Engineer: The binder here is a nanobody, and the target is the C-terminal domain of bacterial FliG, a protein of the flagellar motor switch. The site is mostly helical and mixes exposed greasy side chains with several positive charges, so a binder has to satisfy both. The sequences run as follows, numbered sequentially along each chain.

Target: NTAIQEILKRADKKALTLALKGADDELKEKFFSNMSKRGVEAMKEEMEFMGPVKLKDVEKAQHEIVEIVRELDSE

Starting binder: QVQLQESGGGLVQAGGSLRLSCAASGSTSSILEMGWYRQAPGKQRELVAVIVPPWTSYADSVKGRFTISRDNAKNTVYLQMDSLRPEDTAVYYCNAGVPGSSGPEYWGQGTQVTVSS

The predicted pose of the binder on its target:
């Protein structure tokens, strides 16, 4: 929906990729439904490039995404 | 509807650079992804680069030489083409897609890029 589309436009590439790598299936599906097949493949390429990641980095990235959501709510 | 207008094509010597622009107008709020394809004579149209914020993807043949970028305020996407080669000669098409689409829904008319040796 509109909020997810704004997150896609505002988020840092590395942060969003990390956040989605650690996200549950329900949340991933919400993002995927707002993306084309080309977009999902581009994201998967970035995930593979990252390789294994640390949980604390995923959690930090998810916090960054939540902050974008808070900014959208205040606008 | 969305209309796409390319500019910046032309003739350039090998090793040179060009910057293509593609401005989107109309009902642009639904546009999420934008990109570039090219078609050389006698060949199928091929993907060159695409931006689906915040991610980008490039064809292997252009990685390291071409850079796609987007100005969301102007609804304009750019393709910076450096270290051009004669095999980059083609008509370059801008395209755009909406969320959840199976592929590009909108296409520009194309701009000719010719790279001479």
């Amino acid at each position: 929906n509109t909020a997810i589309q704004e997150i896609l436009k505002r988020a840092d590439k590395k942060a969003l990729t990390l956040a989605l790598k650690g996200a549950d299936d329900e949340l991933k599906e919400k993002f995927f439904s707002n993306m084309s097949k080309r977009g999902v493949e581009a994201m998967k390429e970035e995930m593979e490039f990252m390789g294994p990641v640390k949980l604390k980095d995923v959690e930090k990235a998810q916090h960054e995404i939540v902050e974008i959501v808070r900014e959208l709510d205040s606008e | 509807q969305v209309q796409l207008q390319e500019s910046g094509g032309g003739l350039v010597q090998a090793g040179g650079s060009l910057r293509l622009s593609c401005a989107a107008s109309g009902s642009t709020s639904s546009i999420l992804e934008m990109g570039w394809y090219r078609q050389a004579p006698g060949k199928q149209r091929e993907l060159v680069a695409v931006i689906v914020p915040p991610w980008t993807s490039y064809a292997d043949s252009v990685k390291g030489r071409f850079t796609i970028s987007r100005d969301n305020a102007k609804n304009t996407v750019y393709l910076q083409m450096d270290s051009l080669r004669p095999e980059d000669t083609a008509v370059y098409y801008c395209n755009a897609g909406v969320p959840g689409s199976s592929g590009p829904e909108y296409w520009g008319q194309g701009t000719q890029v010719t790279v001479s040796s």

What does the starting interface look like, and how far can we trust it?

Analyst: Every structure and every outcome here is computed; nothing has been measured in an assay, so real binding remains unknown. In the starting model, the binder's CDR2 lies over a nonpolar patch: P54 and W55 both touch the target's L8, K13 and L16, and W55 also reaches M35, A42 and M43. In CDR1, the binder's E33 forms a salt bridge with the target's R38, while L32 rests on L8 and K9. In CDR3, N95 hydrogen-bonds to R38. This design is the first parent.

Engineer: First trial: L32→I in CDR1 plus V52→S in CDR2. Does the pair make the binder stick better to the target?

Analyst: Yes, predicted binding improves, and the double mutant becomes the parent. L32 sat on the target's L8 and K9; I32 sits against Q5, M35 and S36 instead. V52 touched G39, whereas S52 hydrogen-bonds to S36. A small polar side chain plausibly suits that serine, but the two mutations came together, so neither earns the credit alone.

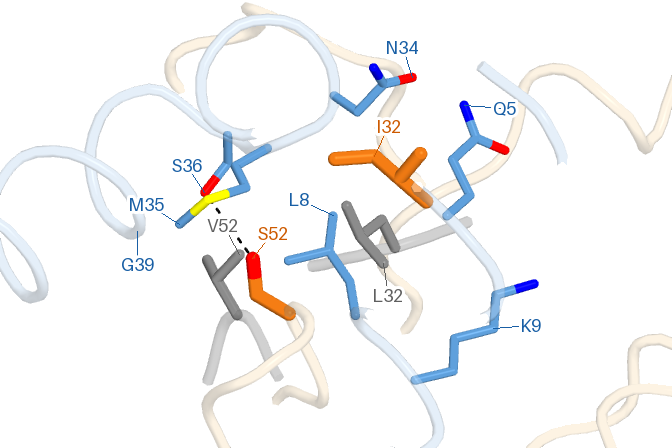
L32→I and V52→S, with the old side chains in gray, the new ones in orange and the target's residues, including Q5, L8, K9, M35 and S36, in blue. Each close-up shows one of several predicted models, with close polar atoms joined by dashes; a bond that most other predictions lack is treated as absent in the text.

Engineer: On that parent, P53→V + P54→I + W55→F, three neighbours in CDR2. Does this make a weaker binder?

Analyst: Yes, much weaker by prediction, so the parent stays. In the parent, P53 covers the target's L8 and K9, P54 sits among K13, L16 and M43, and W55 spans K13, G39, A42 and M43 while its side chain hydrogen-bonds to the backbone of G39. The model finds no reliable pose for the variant, so there are no new contacts to read. Phenylalanine can't make tryptophan's hydrogen bond, which may contribute, but the trial can't separate the three changes.

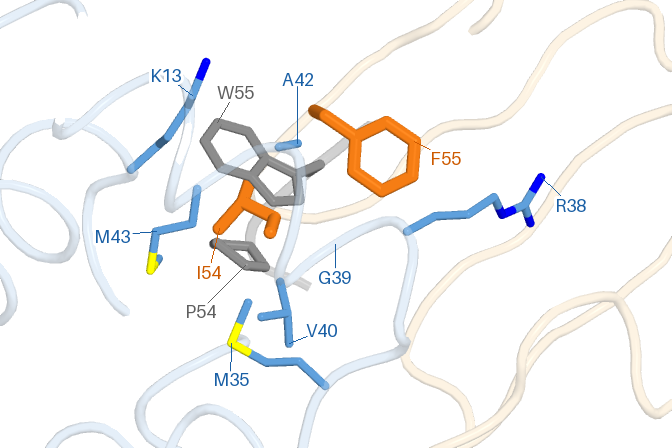
W55→F and P54→I near the target's K13, M35, G39, A42 and M43.

Engineer: E33→K in CDR1 with S52→G in CDR2: good idea or bad idea for binding?

Analyst: Bad idea; predicted binding drops a long way, and the parent is kept. E33 holds the salt bridge to the target's R38, and S52 hydrogen-bonds to S36. The likely trouble is charge: lysine puts a positive group where a negative one faced an arginine. Glycine also has no side chain to bond with S36. The variant's pose is too uncertain to show what replaces those contacts.

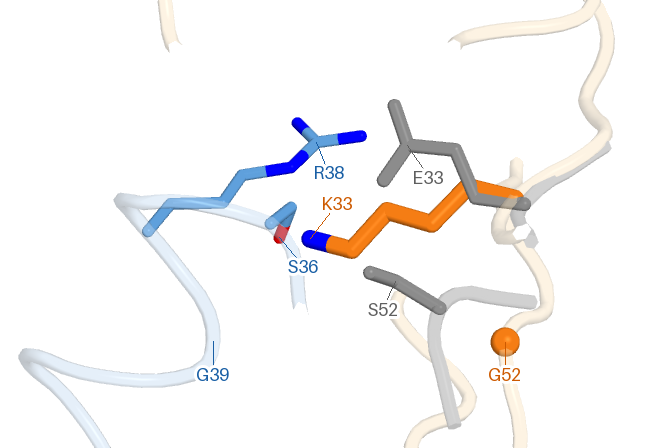
E33→K and S52→G, laid onto the earlier design's pose, near the target's S36, R38 and G39.

Engineer: Next, I32→N + P54→I + W55→F. Does the combination improve binding?

Analyst: No, it is predicted to be far worse, and the parent is unchanged. I32 packs against the target's Q5, M35 and S36, while P54 and W55 cover the patch around K13 and M43. Asparagine is polar, so it is probably a poorer partner for M35 than isoleucine. P54→I and W55→F also featured in the earlier CDR2 triple, but again nothing isolates them, and the model offers no dependable pose.

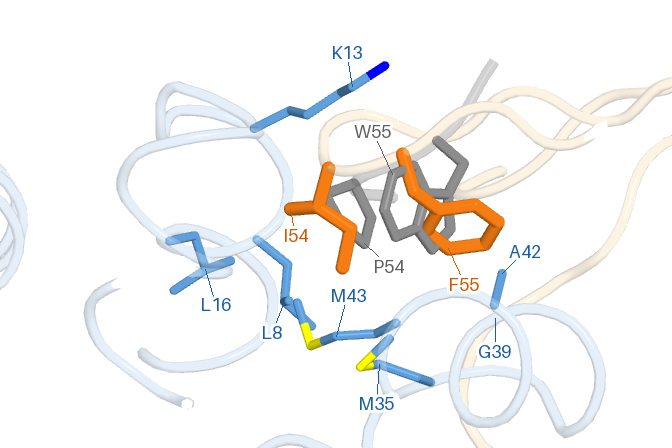
P54→I and W55→F near the target's L8, K13, L16, M35, G39, A42 and M43.

Engineer: I32→L + P54→I keeps both positions nonpolar. Does it make this a weaker binder?

Analyst: Yes, predicted binding is far weaker, so the parent stands. I32 touches Q5, M35 and S36 on the target; P54 touches K13, L16 and M43. Since both replacements are greasy, polarity can't be the explanation. Shape may matter more than nonpolar character here, though with no trustworthy pose that stays a guess, and the blame can't be divided.

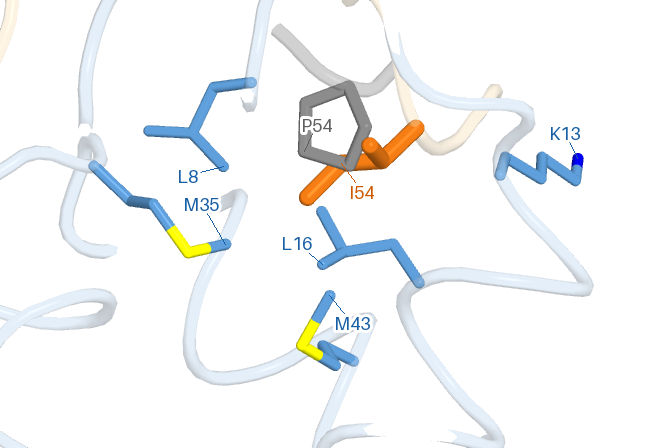
P54→I near the target's L8, K13, L16, M35 and M43.

Engineer: A single mutation now, E33→D in CDR1. Good or bad for binding?

Analyst: Bad: predicted binding falls, though less drastically than in the preceding trials, and the parent remains. E33 makes a salt bridge with the target's R38. D33 hydrogen-bonds to S36 but no longer pairs with R38. The charge is the same and the side chain is shorter, so a loss of reach is the natural inference.

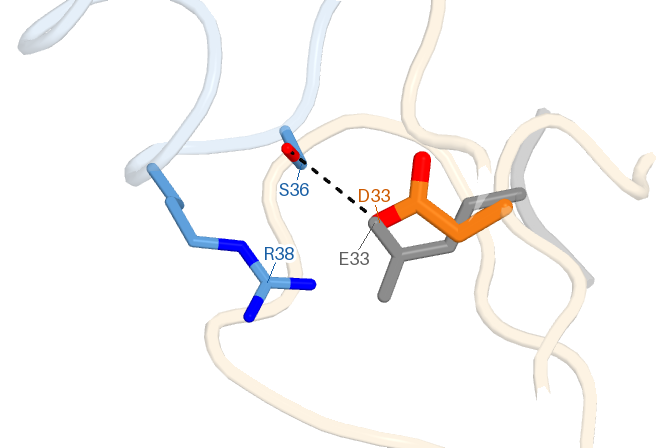
E33→D near the target's S36 and R38.

Engineer: S29→D, also in CDR1. Does it make the binder hold the target better?

Analyst: No, predicted binding stays roughly where it was, and the parent carries on without the mutation. S29 only grazes the target's Q5, and D29 has no lasting contact at all. A side chain at the rim with nothing to touch probably has little influence, even when it gains a charge.

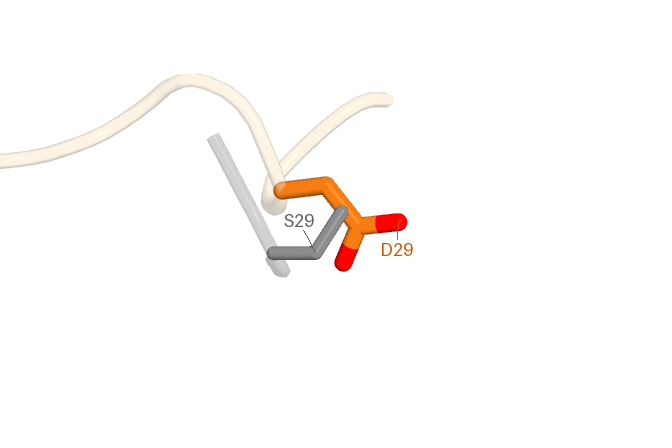
S29→D, with no target residue close enough to be drawn.

Engineer: I32→L + E33→Y, both in CDR1. Does that weaken the binder?

Analyst: Yes, by a wide margin in the prediction, so the parent is retained. I32 rests on the target's Q5, M35 and S36, and E33 pairs with R38. Tyrosine is neutral and can't keep that salt bridge, a probable part of the loss. The leucine can't be judged separately, and the predicted pose is too unsure to interpret.

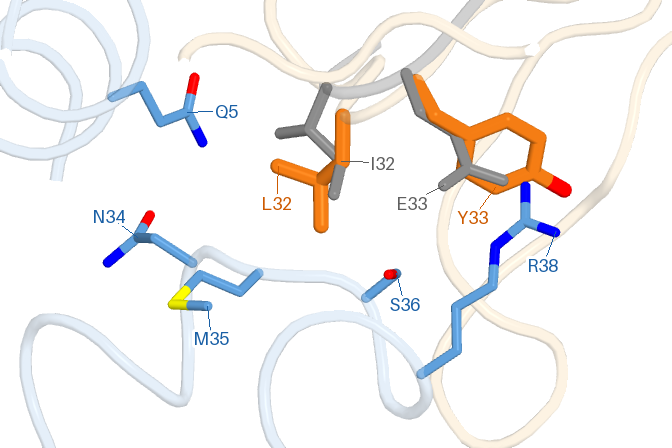
I32→L and E33→Y, laid onto the earlier design's pose, near the target's Q5, N34, M35, S36 and R38.

Engineer: S57→L, toward the end of CDR2: good idea or bad idea?

Analyst: Good idea; predicted affinity rises, and L57 joins the parent. S57 has no steady contact with the target, while L57 packs against R38. The binder's framework residue Y37 also regains a hydrogen bond to R38. Leucine's larger nonpolar side chain probably covers the carbon chain of that arginine. This is a lone mutation, so the gain belongs to it.

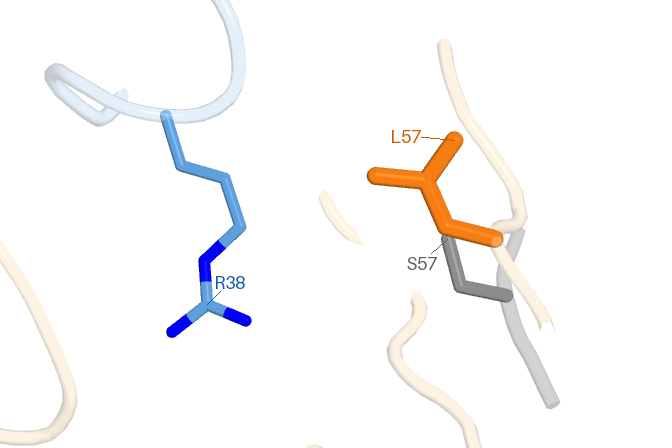
S57→L near the target's R38.

Engineer: From the L57 parent, E33→D + W55→F + S101→D, one in each CDR. Does binding improve?

Analyst: Yes, the prediction is better, and all three enter the parent. D33 keeps both the hydrogen bond to the target's S36 and the salt bridge with R38, unlike in the E33→D trial. F55 still covers K13, A42 and M43 but gives up tryptophan's contacts with G39 and E46. D101 loses a backbone-to-backbone hydrogen bond with K37, yet V50 and N95 now both engage R38. The acid at 33 seems to depend on its surroundings; the credit can't be split.

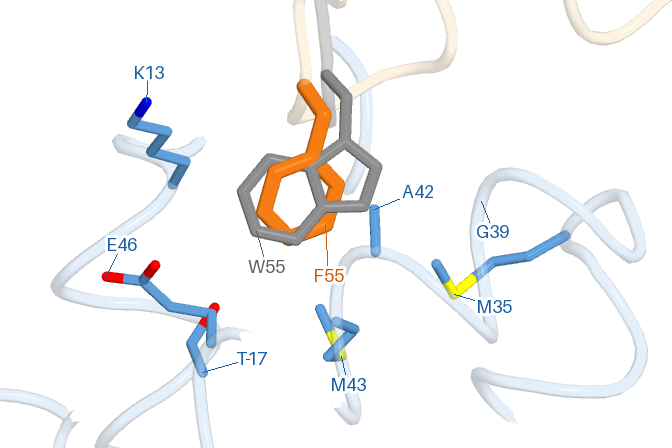
W55→F near the target's K13, T17, M35, G39, A42, M43 and E46.

Engineer: G100→Q in CDR3. Is this now a weaker binder?

Analyst: No, a stronger one by prediction, and Q100 is carried forward. G100 makes a backbone-to-backbone hydrogen bond with the target's M35. Q100 keeps it, while its new side chain hydrogen-bonds to the backbone of F32 and packs on K37. P99 loses its contact with N34, apparently a small price. The likely reason is simple: glutamine supplies a polar side chain where glycine has none.

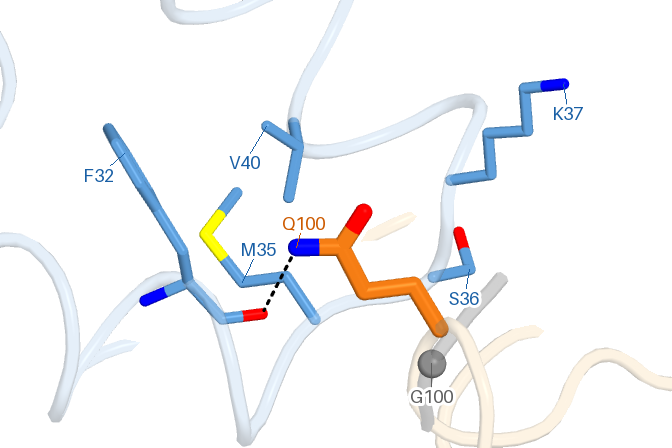
G100→Q near the target's F32, M35, S36, K37 and V40.

Engineer: D33→E + P54→F + N95→Y, spread over the three CDRs. Good or bad for binding?

Analyst: Bad, with a large predicted drop; the parent holds. D33 bonds to the target's S36 and R38, P54 nestles among K13, L16 and M43, and N95 hydrogen-bonds to R38. Glutamate keeps the negative charge, so charge at 33 doesn't explain the result. The bulk of phenylalanine and tyrosine may be harder to fit, but no secure pose emerges to test that.

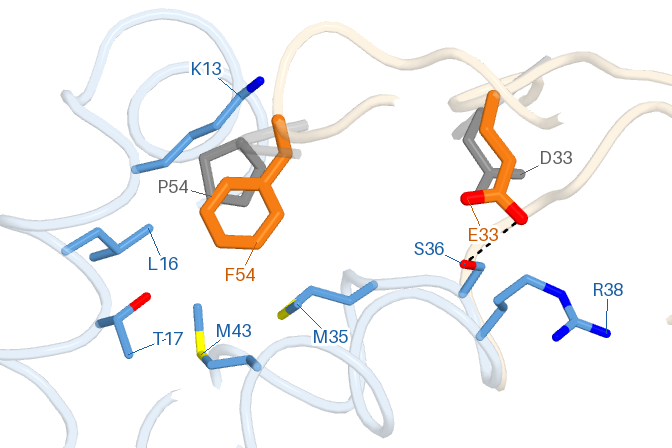
P54→F and D33→E near the target's K13, L16, M35, S36, R38 and M43.

Engineer: V50→E in CDR2 + G97→W in CDR3. Do they strengthen binding?

Analyst: No, they are predicted to make it far worse, and the parent stays. V50 packs on the target's R38; E50 forms a salt bridge with it, but D33 loses its own. W97 packs on M35 and S36, where G97 only brushed R38, and I32 loses its hold on those same two residues. The new contacts seem to replace good ones rather than add to them.

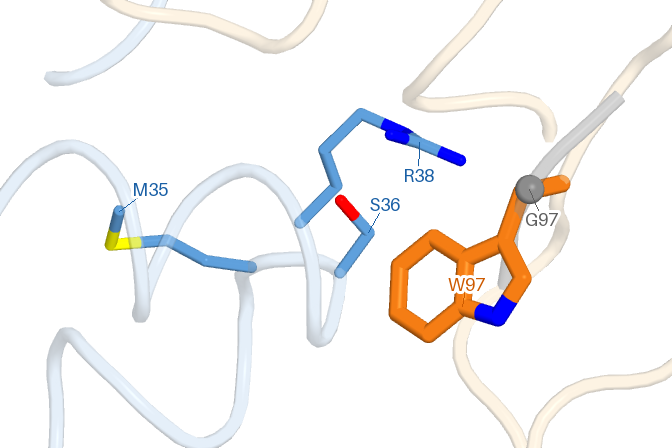
G97→W near the target's M35, S36 and R38.

Engineer: I32→F + F55→L + L57→P. Does this make a weaker binder?

Analyst: Yes, much weaker in the prediction, so the parent is kept. F32 trades the target's S36 for L8 while keeping M35. L55 touches the same K13, A42 and M43 as F55, and P57 loses a marginal contact with R38 and A42. The binder's E105 even gains a salt bridge with R38. P53 does let go of L8, but these contacts don't account for so large a fall.

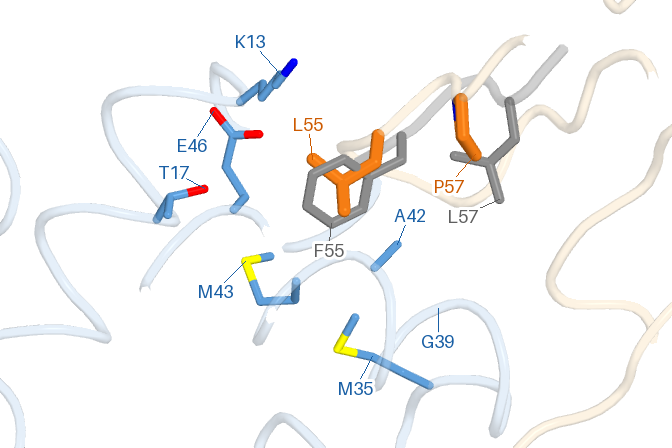
F55→L and L57→P near the target's K13, T17, M35, G39, A42, M43 and E46.

Engineer: V50→R + F55→R + N95→D: good idea or bad idea?

Analyst: Bad idea; predicted binding falls steeply, and the parent is untouched. V50 packs on the target's R38, F55 covers K13, A42 and M43, and N95 hydrogen-bonds to R38. Arginines at 50 and 55 would face positive residues, so repulsion is a reasonable inference. Aspartate at 95 has the opposite charge, and its share is unknown, since the model settles on no credible arrangement.

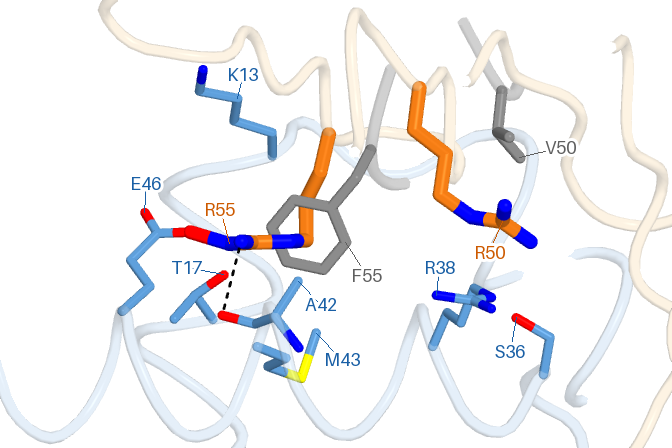
F55→R and V50→R near the target's K13, T17, S36, R38, A42, M43 and E46.

Engineer: D33→Q in CDR1 + N95→R + Q100→E in CDR3. Does the binder stick better?

Analyst: No, predicted binding is worse, though not drastically, and the parent remains. The binder takes a different pose. Q33 hydrogen-bonds to the target's E59 instead of S36 and R38, R95 finds no steady partner, and E100 forms a salt bridge with K56 after leaving F32, M35 and K37. Without the acid at 33, the pairing with R38 is gone, which may help explain the move.

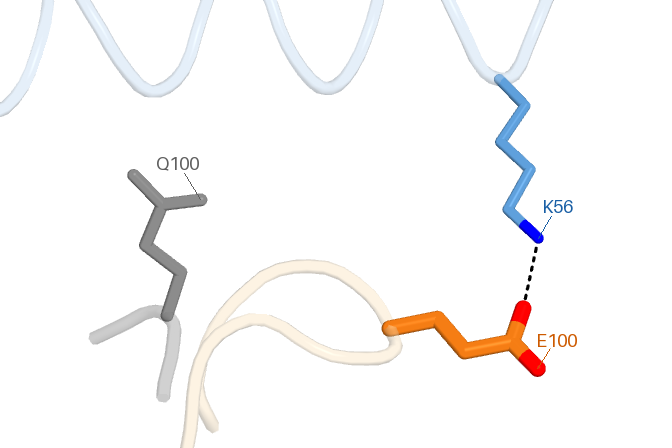
Q100→E near the target's K56, with the old binder laid onto the new pose.

Engineer: D33→I + S52→I, in CDR1 and CDR2. Does this weaken the binder?

Analyst: Yes, severely according to the prediction, and the parent stands. D33 bonds to the target's S36 and R38, while S52 lies only lightly against S36 and G39. Isoleucine has no charge to offer R38, a probable cause of at least part of the loss. The variant yields no pose firm enough to say more.

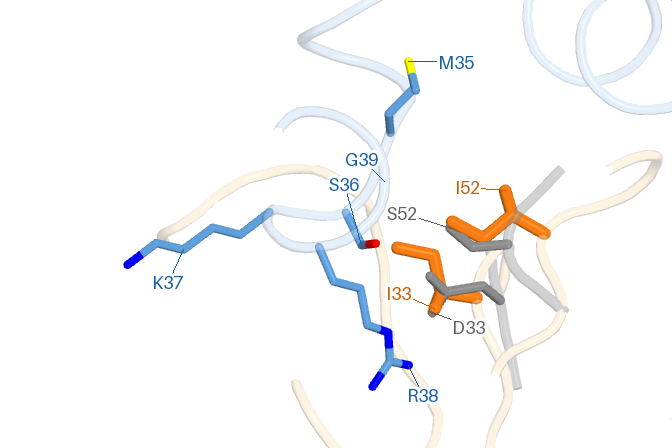
D33→I and S52→I, laid onto the earlier design's pose, near the target's M35, S36, K37, R38 and G39.

Engineer: S52→R, on its own in CDR2. Good or bad?

Analyst: Bad; the predicted loss is large, and the parent is unchanged. S52 makes only light contact with the target's S36 and G39. R52's side chain hydrogen-bonds to the backbone of L8, but the pose shifts: P53 loses L8 and K9, and P54 loses K13. Arginine is probably too big for this spot, and its one new bond doesn't make up for the disturbed prolines.

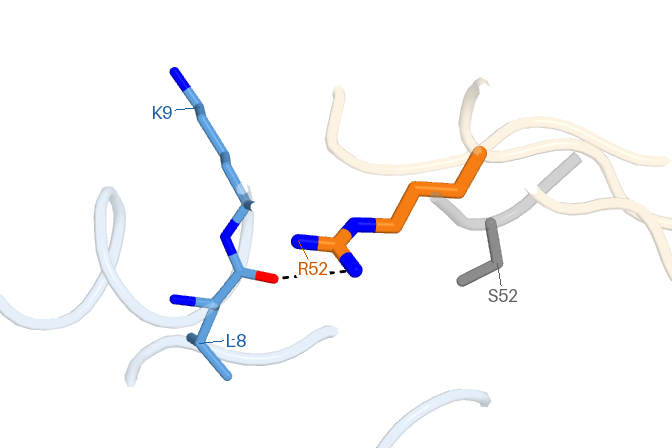
S52→R near the target's L8 and K9, with the old binder laid onto the new pose.

Engineer: So which design finishes as the overall best?

Analyst: The parent that came out of the G100→Q trial. It differs from the start by L32→I, E33→D, V52→S, W55→F, S57→L, G100→Q and S101→D, and it is predicted to bind far better than the start, with a confident modelled interface.

Final binder: QVQLQESGGGLVQAGGSLRLSCAASGSTSSIIDMGWYRQAPGKQRELVAVISPPFTLYADSVKGRFTISRDNAKNTVYLQMDSLRPEDTAVYYCNAGVPQDSGPEYWGQGTQVTVSS

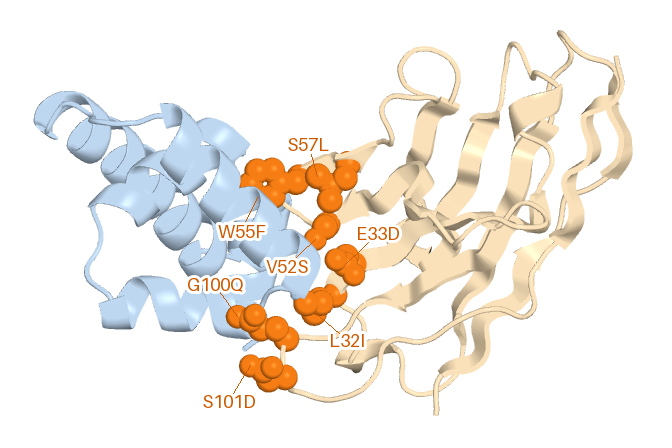
The whole final complex, with the target in pale blue, the binder in pale orange and the side chains that differ from the start as orange spheres.

Engineer: What does this target want from a binder?

Analyst: The predictions favor an acid at binder position 33, facing the target's R38. Lysine, tyrosine, glutamine and isoleucine there all appear in losing designs, always with other mutations. Whether glutamate or aspartate is better depends on the surroundings. Around the same arginine, they favor valine at 50, asparagine at 95 and leucine at 57; only the leucine is backed by a mutation tested alone.

Over the nonpolar patch, keep the prolines at 53 and 54 and an aromatic at 55. Isoleucine or phenylalanine at 54 accompanies a large loss every time, though never in isolation. Isoleucine is the favored residue at 32, with the same caution. Position 52 wants something small: serine serves, and arginine alone is costly. At 100, glutamine adds side-chain contacts to a backbone bond that glycine already makes.

What to avoid is positive charge facing R38 and K13, and bulky additions that push good contacts aside. A new salt bridge or hydrogen bond is no guarantee of a gain: E50, E100 and R52 each make one in a design predicted to bind worse.